# A nanobody interface with an archaeal AsnC/Lrp ligand-binding domain

The target was an archaeal protein containing the ligand-binding domain of the AsnC/Lrp family of transcription regulators, and the binder was a nanobody (VHH) of 120 residues.

Target sequence: MRRLELMELSGSVKAVLHLFVESGKLEDVCERLAKLPQTLDVYEVTGEYDIIAIIAVSSVEELRKFTSKVLPSVEGVKSSVTSVILHTHKRNGVETWE

Starting nanobody sequence: QVQLQESGGGLVQAGGSLRLSCAASGSTFSIVWMGWYRQAPGKEREQVAGIWINGRTYYADSVKGRFTISRDNDTVYLQMNSLKPEDTAVYYCAALVNDYSRRGDLRFYWGQGTQVTVSS

Structure prediction before any mutation:
Amino acid sequence: MRRLELMELSGSVKAVLHLFVESGKLEDVCERLAKLPQTLDVYEVTGEYDIIAIIAVSSVEELRKFTSKVLPSVEGVKSSVTSVILHTHKRNGVETWE
Amino acid sequence: QVQLQESGGGLVQAGGSLRLSCAASGSTFSIVWMGWYRQAPGKEREQVAGIWINGRTYYADSVKGRFTISRDNDTVYLQMNSLKPEDTAVYYCAALVNDYSRRGDLRFYWGQGTQVTVSS
């Protein structure tokens, strides 16, 4: 793998999923999400939504496929909102330059 | 709902230039990404170029250095220089949109396509 190709990988797309799930389906949905190769993090949360997940895909086309095909295949999801991460200012307690 | 309208396609000699435009219209939306895809007869649709709301761009290897994507509000442009016969395709505008009429759901929209034909 050439160093220039590694530098070009910075074009990946990350997004925050906000999920509301059907009663009794929370554990099943979390387990299913955690097994998806696109998922970086899955959190059970309080508030308006039941789950927050962080996903990463290689392109906008892959994001489209994820939201239109992969995510709907997860039984128990009542609704979802996807927010694209435009820039990461700090991650895991460390500020980022990009 | 969001509608995308392409313009600027046509017939051009190899080595020539075209500029495609795509305007987004509709109510209560925020466009976070716009881009161009193309589909030649008998081939799968492929992404040509894209631009995020923060200005970051993408180009397919086959068009790097020849095509330039730019954006002004809800209109995206594709400047195509040094055109080759293999660039002949229907070009589709696409947009990734937060549609506030649908509770801010993230949606993907397509334009109707515009024909680009490059003769040798």

Residues are numbered sequentially along each chain, not by an antibody scheme. The site on the target combined a helical face, including Val60, Glu61, Leu63, Arg64, Thr67, Leu71 and Pro72, with the strand residues Val13, Lys78 to Thr82, and Val84. Target loops added Ser10, Gly11, Val77 and Leu86, among others.

All structures and binding outcomes described here were computational predictions, not measurements. Each candidate was made from the best design up to that point, called the reference, and compared with it. Substitutions lay in the nanobody's complementarity-determining regions (CDRs).

## The CDR3 loop

When histidine in place of Gly104 and glycine in place of Leu106 were introduced into the starting design, predicted binding was weakened. Neither design could be placed reliably on the target, so contacts offered no explanation, and the effects of the two substitutions could not be separated. The starting design remained the reference.

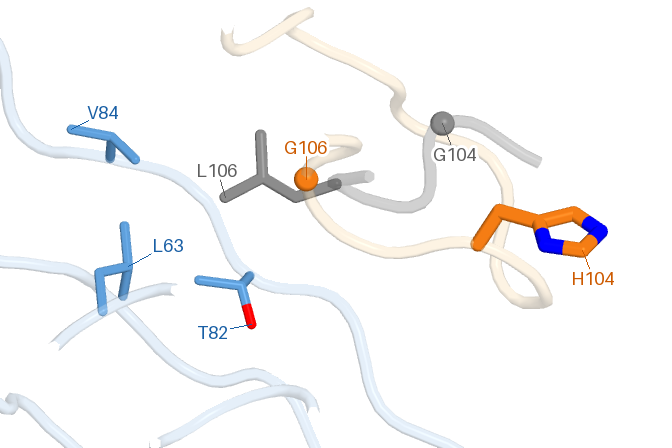
Histidine in place of Gly104 and glycine in place of Leu106, with old side chains in gray, new ones in orange, and target Leu63, Thr82 and Val84 in blue. In every panel, a dashed line is a polar contact in that particular model; a bond that most other predictions lack is treated as absent in the text.

For methionine in place of Leu96, the computed verdict was favorable. The nanobody now adopted a well-defined position, with Met96 resting against target Val60 and Leu63. Methionine is longer and more flexible than leucine, which may have let it reach this hydrophobic part of the helical face. This candidate became the reference.

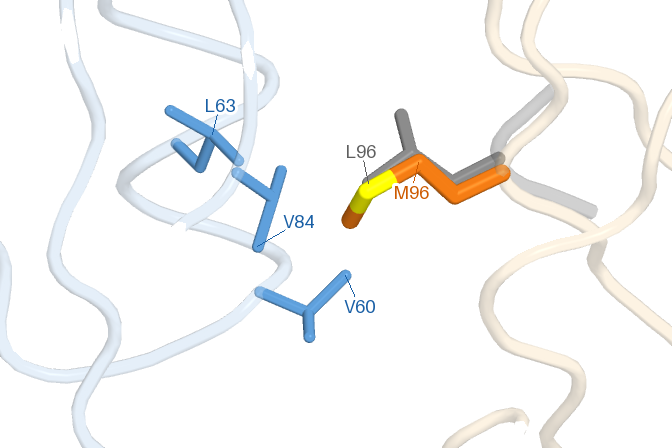
Methionine in place of Leu96, with target Val60, Leu63 and Val84.

With leucine in place of Phe108, predicted binding went down sharply. The phenylalanine had lain against target Leu63 and Arg64, whereas the candidate had no dependable placement and was discarded. Hydrophobicity alone was apparently insufficient here, perhaps because a broad, flat ring fits alongside an arginine better than a small branched group does.

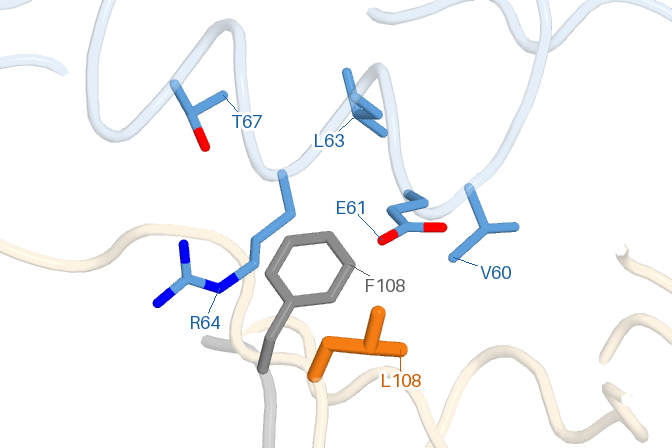
Leucine in place of Phe108, with target Val60, Glu61, Leu63, Arg64 and Thr67.

The expected effect of methionine in place of Arg103 was that binding became neither stronger nor weaker. The arginine had only grazed target Ser79 and Val81, and the methionine brushed Val81 alone. The positive charge seemed to contribute little in this reference, which was retained.

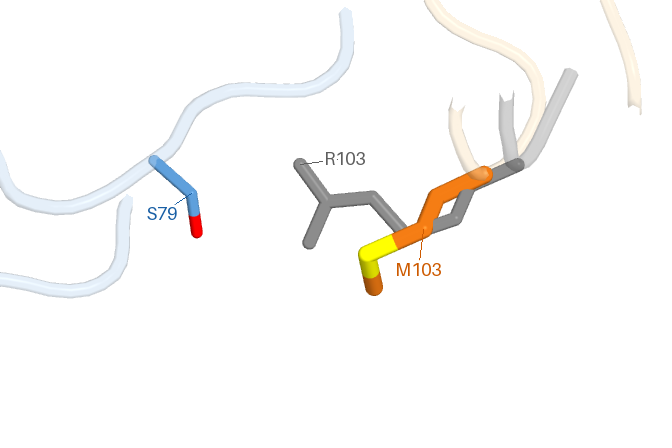
Methionine in place of Arg103, with target Ser79.

Proline in place of Leu106 strongly disfavored modelled binding. The leucine had bridged the helical face and the strand, contacting target Leu63, Thr82 and Val84, but with proline the arrangement of the complex became uncertain. Proline has a shorter reach and restricts the backbone, and either property could have disrupted that bridge. Leu106 was kept.

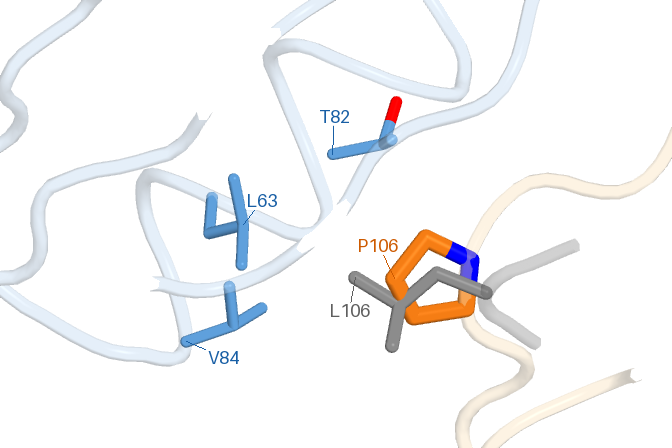
Proline in place of Leu106, with target Leu63, Thr82 and Val84.

Carrying glutamate in place of Phe108, the nanobody was impaired in predicted binding relative to the reference. The glutamate stayed against target Arg64 and formed a salt bridge with it, but lost the ring's contact with target Leu63. The nanobody also shifted: its Trp52, Tyr58 and Met96 parted from target Leu86, Gly11 and Val60, respectively, while its Val32 met target Val84 and its Met96 met target Arg64. Charge pairing may explain why glutamate cost less than leucine had, but it did not make up for the ring, and the candidate was dropped.

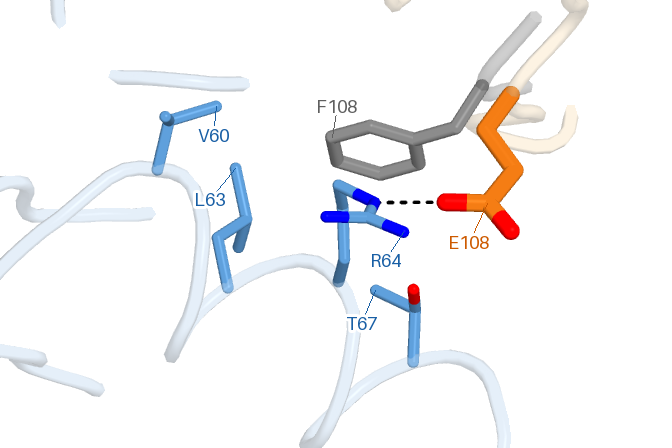
Glutamate in place of Phe108, with target Val60, Leu63, Arg64 and Thr67.

## Positions across CDR1, CDR2 and CDR3

When threonine in place of Ile53 and leucine in place of Tyr58 were introduced into CDR2, computed binding was weakened. Ile53 had contacted target Leu86, and Tyr58 had covered target Ser10 and Gly11. The candidate could not be positioned with confidence and was set aside. Either greater polarity beside a leucine or the loss of a flat ring against the target loop might have been responsible.

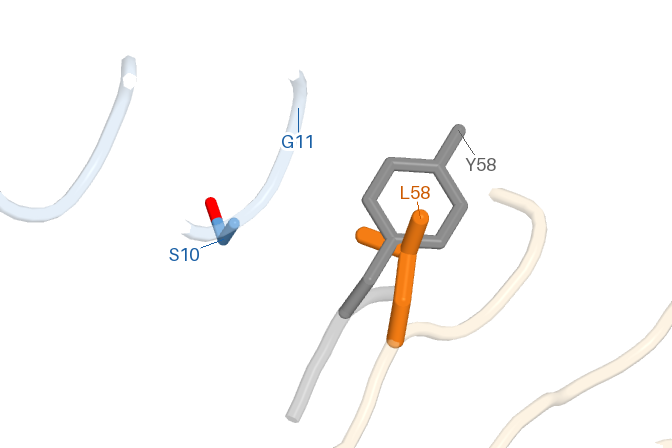
Leucine in place of Tyr58, with target Ser10 and Gly11.

For isoleucine in place of Leu106 together with aspartate in place of Phe108, the predicted verdict was strongly unfavorable. Both original CDR3 residues had leaned on target Leu63, among other partners, and no reliable complex emerged without them. Altered branching at one position and a short, charged side chain at the other could each have spoiled the fit. Neither was carried forward.

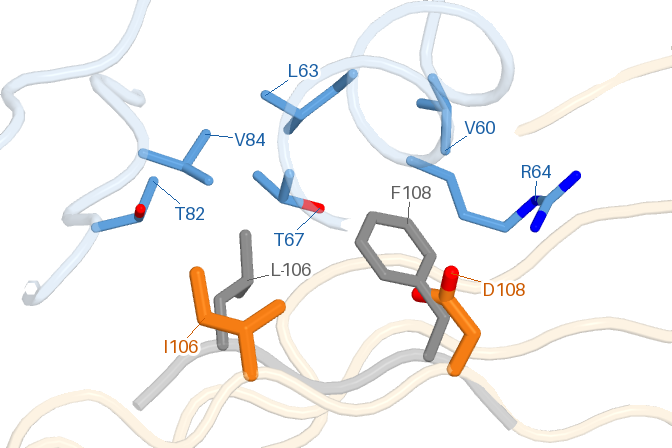
Isoleucine in place of Leu106 and aspartate in place of Phe108, with target Val60, Leu63, Arg64, Thr67, Thr82 and Val84.

With asparagine in place of Ser30, predicted binding stayed about level. Neither polar residue at this CDR1 position engaged the target consistently. The nanobody's Phe108 lost its contact with target Leu63 at no evident cost, and the reference was unchanged.

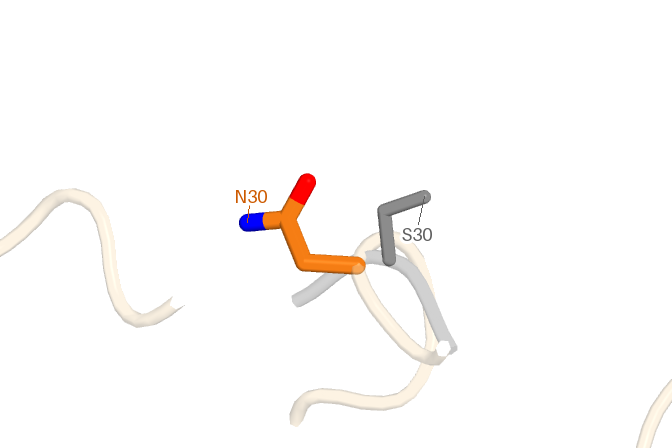
Asparagine in place of Ser30, with no target residue near enough to be drawn.

The expected effect of histidine in place of Tyr58, combined with glutamate in place of Phe108, was weaker binding. The tyrosine had met target Ser10 and Gly11, and the phenylalanine target Leu63 and Arg64, but the candidate's placement was too uncertain to assign new contacts. Since the glutamate had been unfavorable alone, the histidine's influence remained unknown. The reference stood.

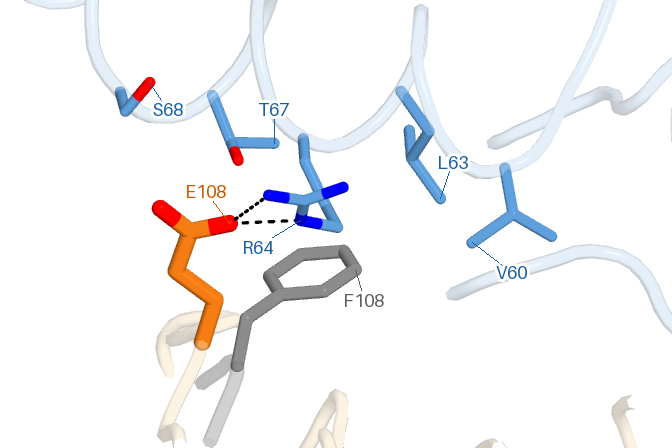
Glutamate in place of Phe108, with target Val60, Leu63, Arg64, Thr67 and Ser68.

Asparagine in place of Ser30 together with isoleucine in place of Gly104 strongly favored modelled binding. Position 30 still made no lasting contact. In CDR3, however, Ile104 settled against target Leu71 and Pro72, a hydrophobic patch that the glycine had left unused. Nearby, the nanobody's Tyr100 gained contact with target Val81, and its Arg103 lay along target Lys78 and hydrogen-bonded to the backbone of target Val77. Its Leu106 and Phe108 gave up contacts with target Val84 and Leu63, respectively. Because asparagine alone had been neutral, isoleucine was the probable source of the gain. Both substitutions entered the new reference.

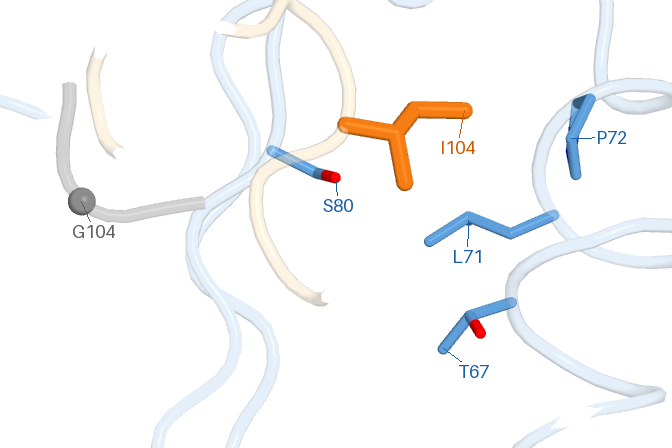
Isoleucine in place of Gly104, with the old binder laid onto the new pose beside target Thr67, Leu71, Pro72 and Ser80.

Carrying valine in place of Ile53, the nanobody was essentially unchanged in predicted binding. Both side chains reached target Leu86 from CDR2, suggesting that a slightly smaller hydrophobic group sufficed for this contact. The reference kept its isoleucine.

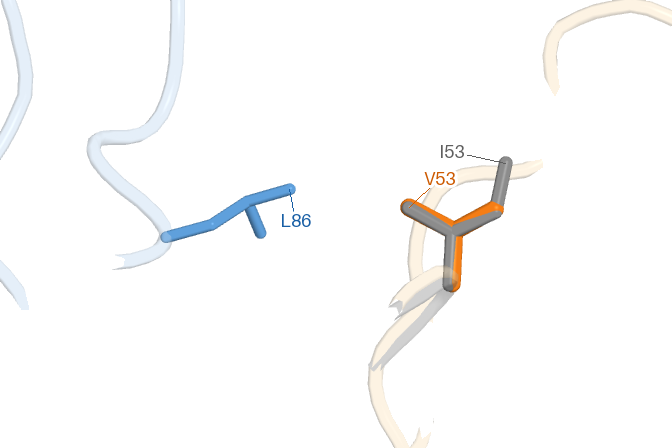
Valine in place of Ile53, with target Leu86.

When histidine in place of Arg107 was introduced into CDR3, predicted binding improved. Neither residue made a persistent contact with the target, so the contacts did not explain the gain. This candidate became the reference.

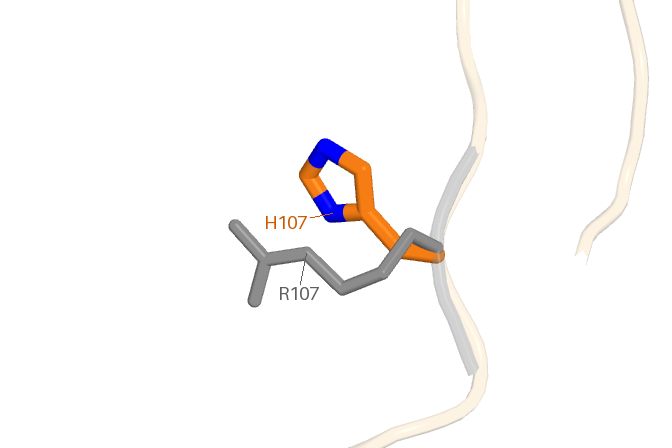
Histidine in place of Arg107, with no target residue near enough to be drawn.

## Along the target's strand and helical face

For asparagine in place of Tyr58 together with phenylalanine in place of Asp105, the computed verdict was strongly unfavorable. In CDR2, the tyrosine's contact with target Gly11 gave way to a glancing approach to target Val60. In CDR3, Asp105 had made a backbone-to-backbone hydrogen bond with target Ser80, rested against target Val81 and hydrogen-bonded to the backbone of target Thr82. Phenylalanine, whose side chain has no polar group, preserved all but the bond to Thr82, and the nanobody's Asn98 also lost its bond to that backbone. The cost could not be apportioned between the substitutions, and both were discarded.

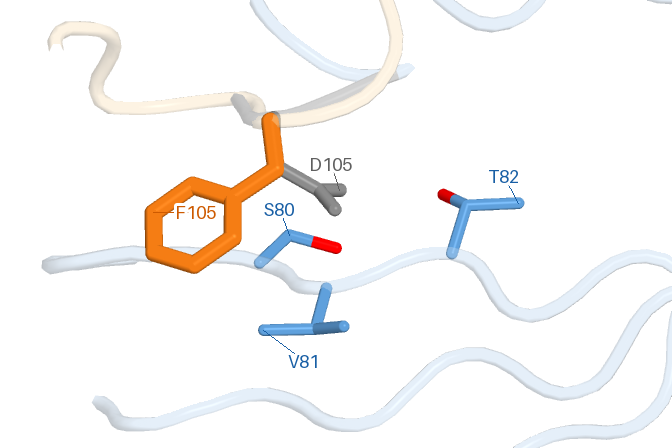
Phenylalanine in place of Asp105, with target Ser80, Val81 and Thr82.

With glycine in place of Asp105, predicted binding fell steeply. The backbone pairing with target Ser80 survived, but the contact with target Val81 and the bond to target Thr82 disappeared. The nanobody's Asn98 again released target Thr82, and its Arg103 left target Ser79, although its Ile104 gained contact with target Thr67. The aspartate side chain, which was retained, thus appeared to help hold the surrounding loop against the strand.

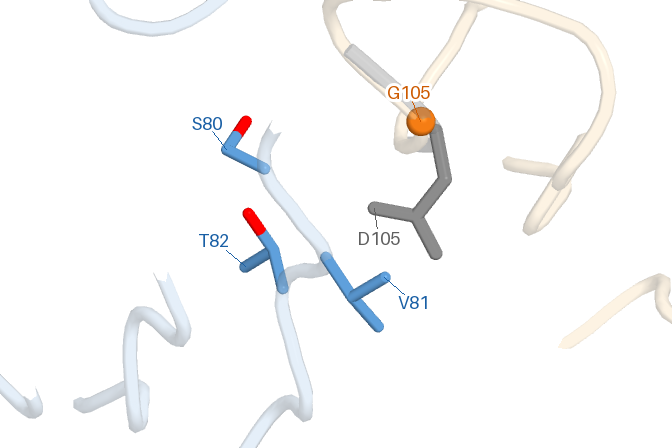
Glycine in place of Asp105, with target Ser80, Val81 and Thr82.

The expected effect of valine in place of Met96 was that binding became weaker. Where methionine had pressed against target Val60 and Leu63, valine only skimmed Val60, and a renewed contact between the nanobody's Leu106 and target Val84 did not compensate. Together with the original leucine, this suggested that the position benefited from a long, unbranched side chain. Met96 stayed.

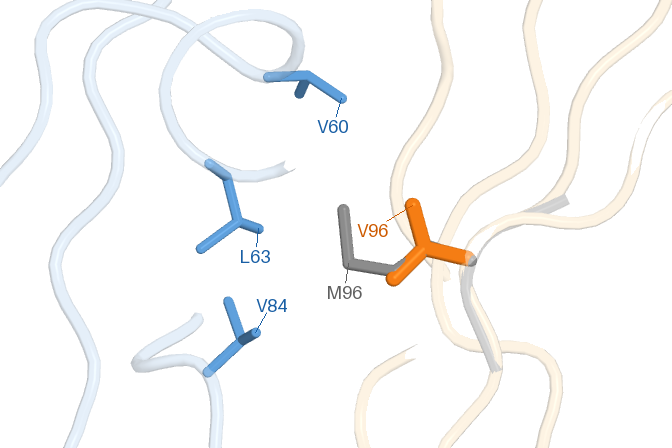
Valine in place of Met96, with target Val60, Leu63 and Val84.

Carrying serine in place of Asp105, the nanobody was impaired in modelled binding, though less severely than with glycine. Serine maintained the hydrogen bonds to the backbone of target Ser80 and Thr82 but lost the contact with target Val81. A small polar side chain therefore seemed to do only part of the aspartate's work, and the reference was retained.

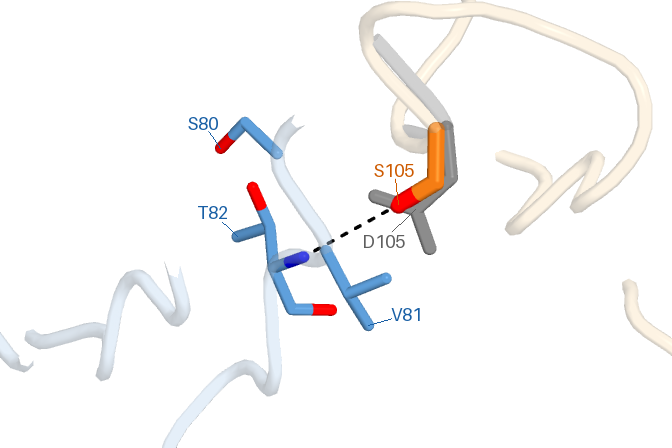
Serine in place of Asp105, with target Ser80, Val81 and Thr82.

When glycine in place of Ile104 was introduced into the reference, predicted binding was greatly weakened. Contact with target Leu71 and Pro72 vanished, as did the hydrogen bonds from the nanobody's Asn98 and Arg103 to the backbone of target Thr82 and Val77, respectively. Its Asn54 also left target Leu86, while its Leu106 regained target Val84. This reversal, which was not kept, isolated the isoleucine's contribution and suggested that anchoring on the hydrophobic patch supported other parts of the interface.

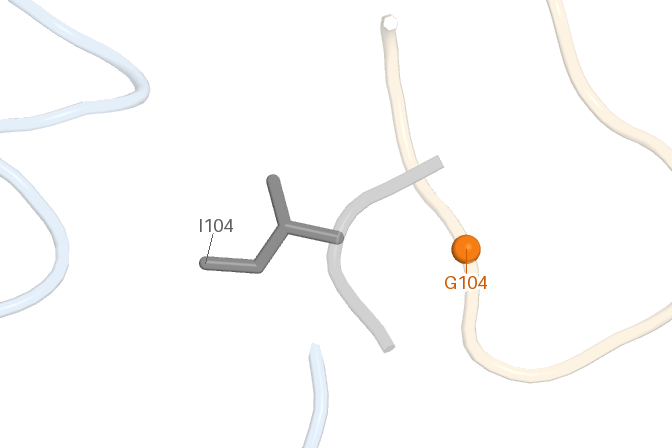
Glycine in place of Ile104, with the old binder laid onto the new pose and no target residue near enough to be drawn.

For threonine in place of Ile104 together with isoleucine in place of Phe108, the predicted verdict was strongly unfavorable. In the reference, Ile104 had contacted target Leu71 and Pro72, and Phe108 target Val60 and Arg64. The candidate had no trustworthy placement and was dropped. A smaller, more polar group on the hydrophobic patch and the loss of the aromatic ring were both plausible causes.

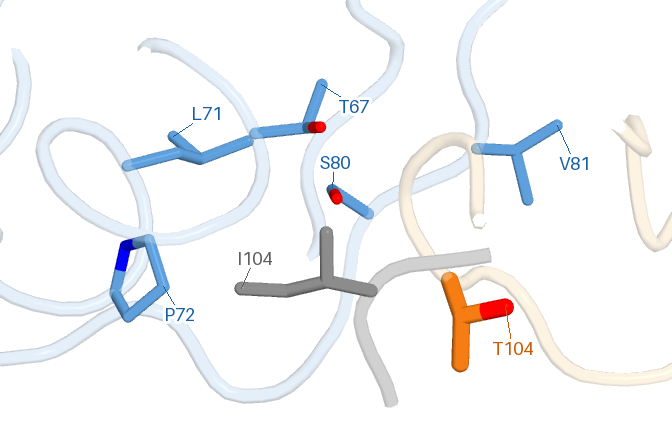
Threonine in place of Ile104, with the candidate laid onto the earlier design's pose beside target Thr67, Leu71, Pro72, Ser80 and Val81.

## The interface as a whole

The best design carried asparagine in place of Ser30, methionine in place of Leu96, isoleucine in place of Gly104 and histidine in place of Arg107. It was predicted to bind far better than the starting design, and its interface was modelled with confidence.

Final nanobody sequence: QVQLQESGGGLVQAGGSLRLSCAASGSTFNIVWMGWYRQAPGKEREQVAGIWINGRTYYADSVKGRFTISRDNDTVYLQMNSLKPEDTAVYYCAAMVNDYSRRIDLHFYWGQGTQVTVSS

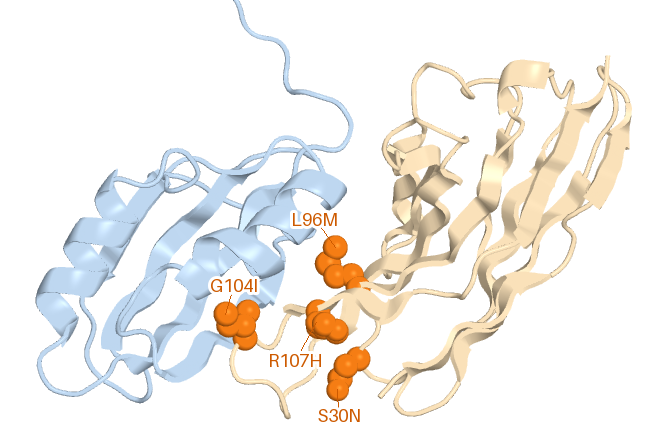
The final complex, with the target in pale blue, the nanobody in pale orange and the side chains that differ from the start as orange spheres.

CDR3 carried much of this interface, spanning the target's helical face and strand. Elsewhere on the nanobody, Trp33 contacted target Val60, framework Tyr37 hydrogen-bonded to target Glu61, and framework Trp110 lay against target Arg64. In CDR2, Trp52 met target Val13, Val60, Val84 and Leu86, and Arg56 bonded to the backbone of target Leu86. These supporting residues were never varied, so their importance remained untested.

The predictions favored a binder with hydrophobic side chains of particular shapes against the helical face: a long, flexible methionine at position 96 for target Val60 and Leu63, isoleucine at 104 for target Leu71 and Pro72, leucine at 106 between target Leu63, Thr67 and Thr82, and an aromatic ring at 108 for target Val60 and Arg64. Along the strand they favored aspartate at 105, which combined hydrogen bonding to the target backbone with contact to target Val81. Histidine was preferred to arginine at 107 for reasons the contacts did not reveal, while binder positions 30, 53 and 103 tolerated the single substitutions tried, although 103 was tested only before it gained its fuller contacts. The predictions argued against glycine at 104 or 105, serine at 105, proline at 106, shorter branched residues at 96, and giving up the ring at 108, even in exchange for a salt bridge.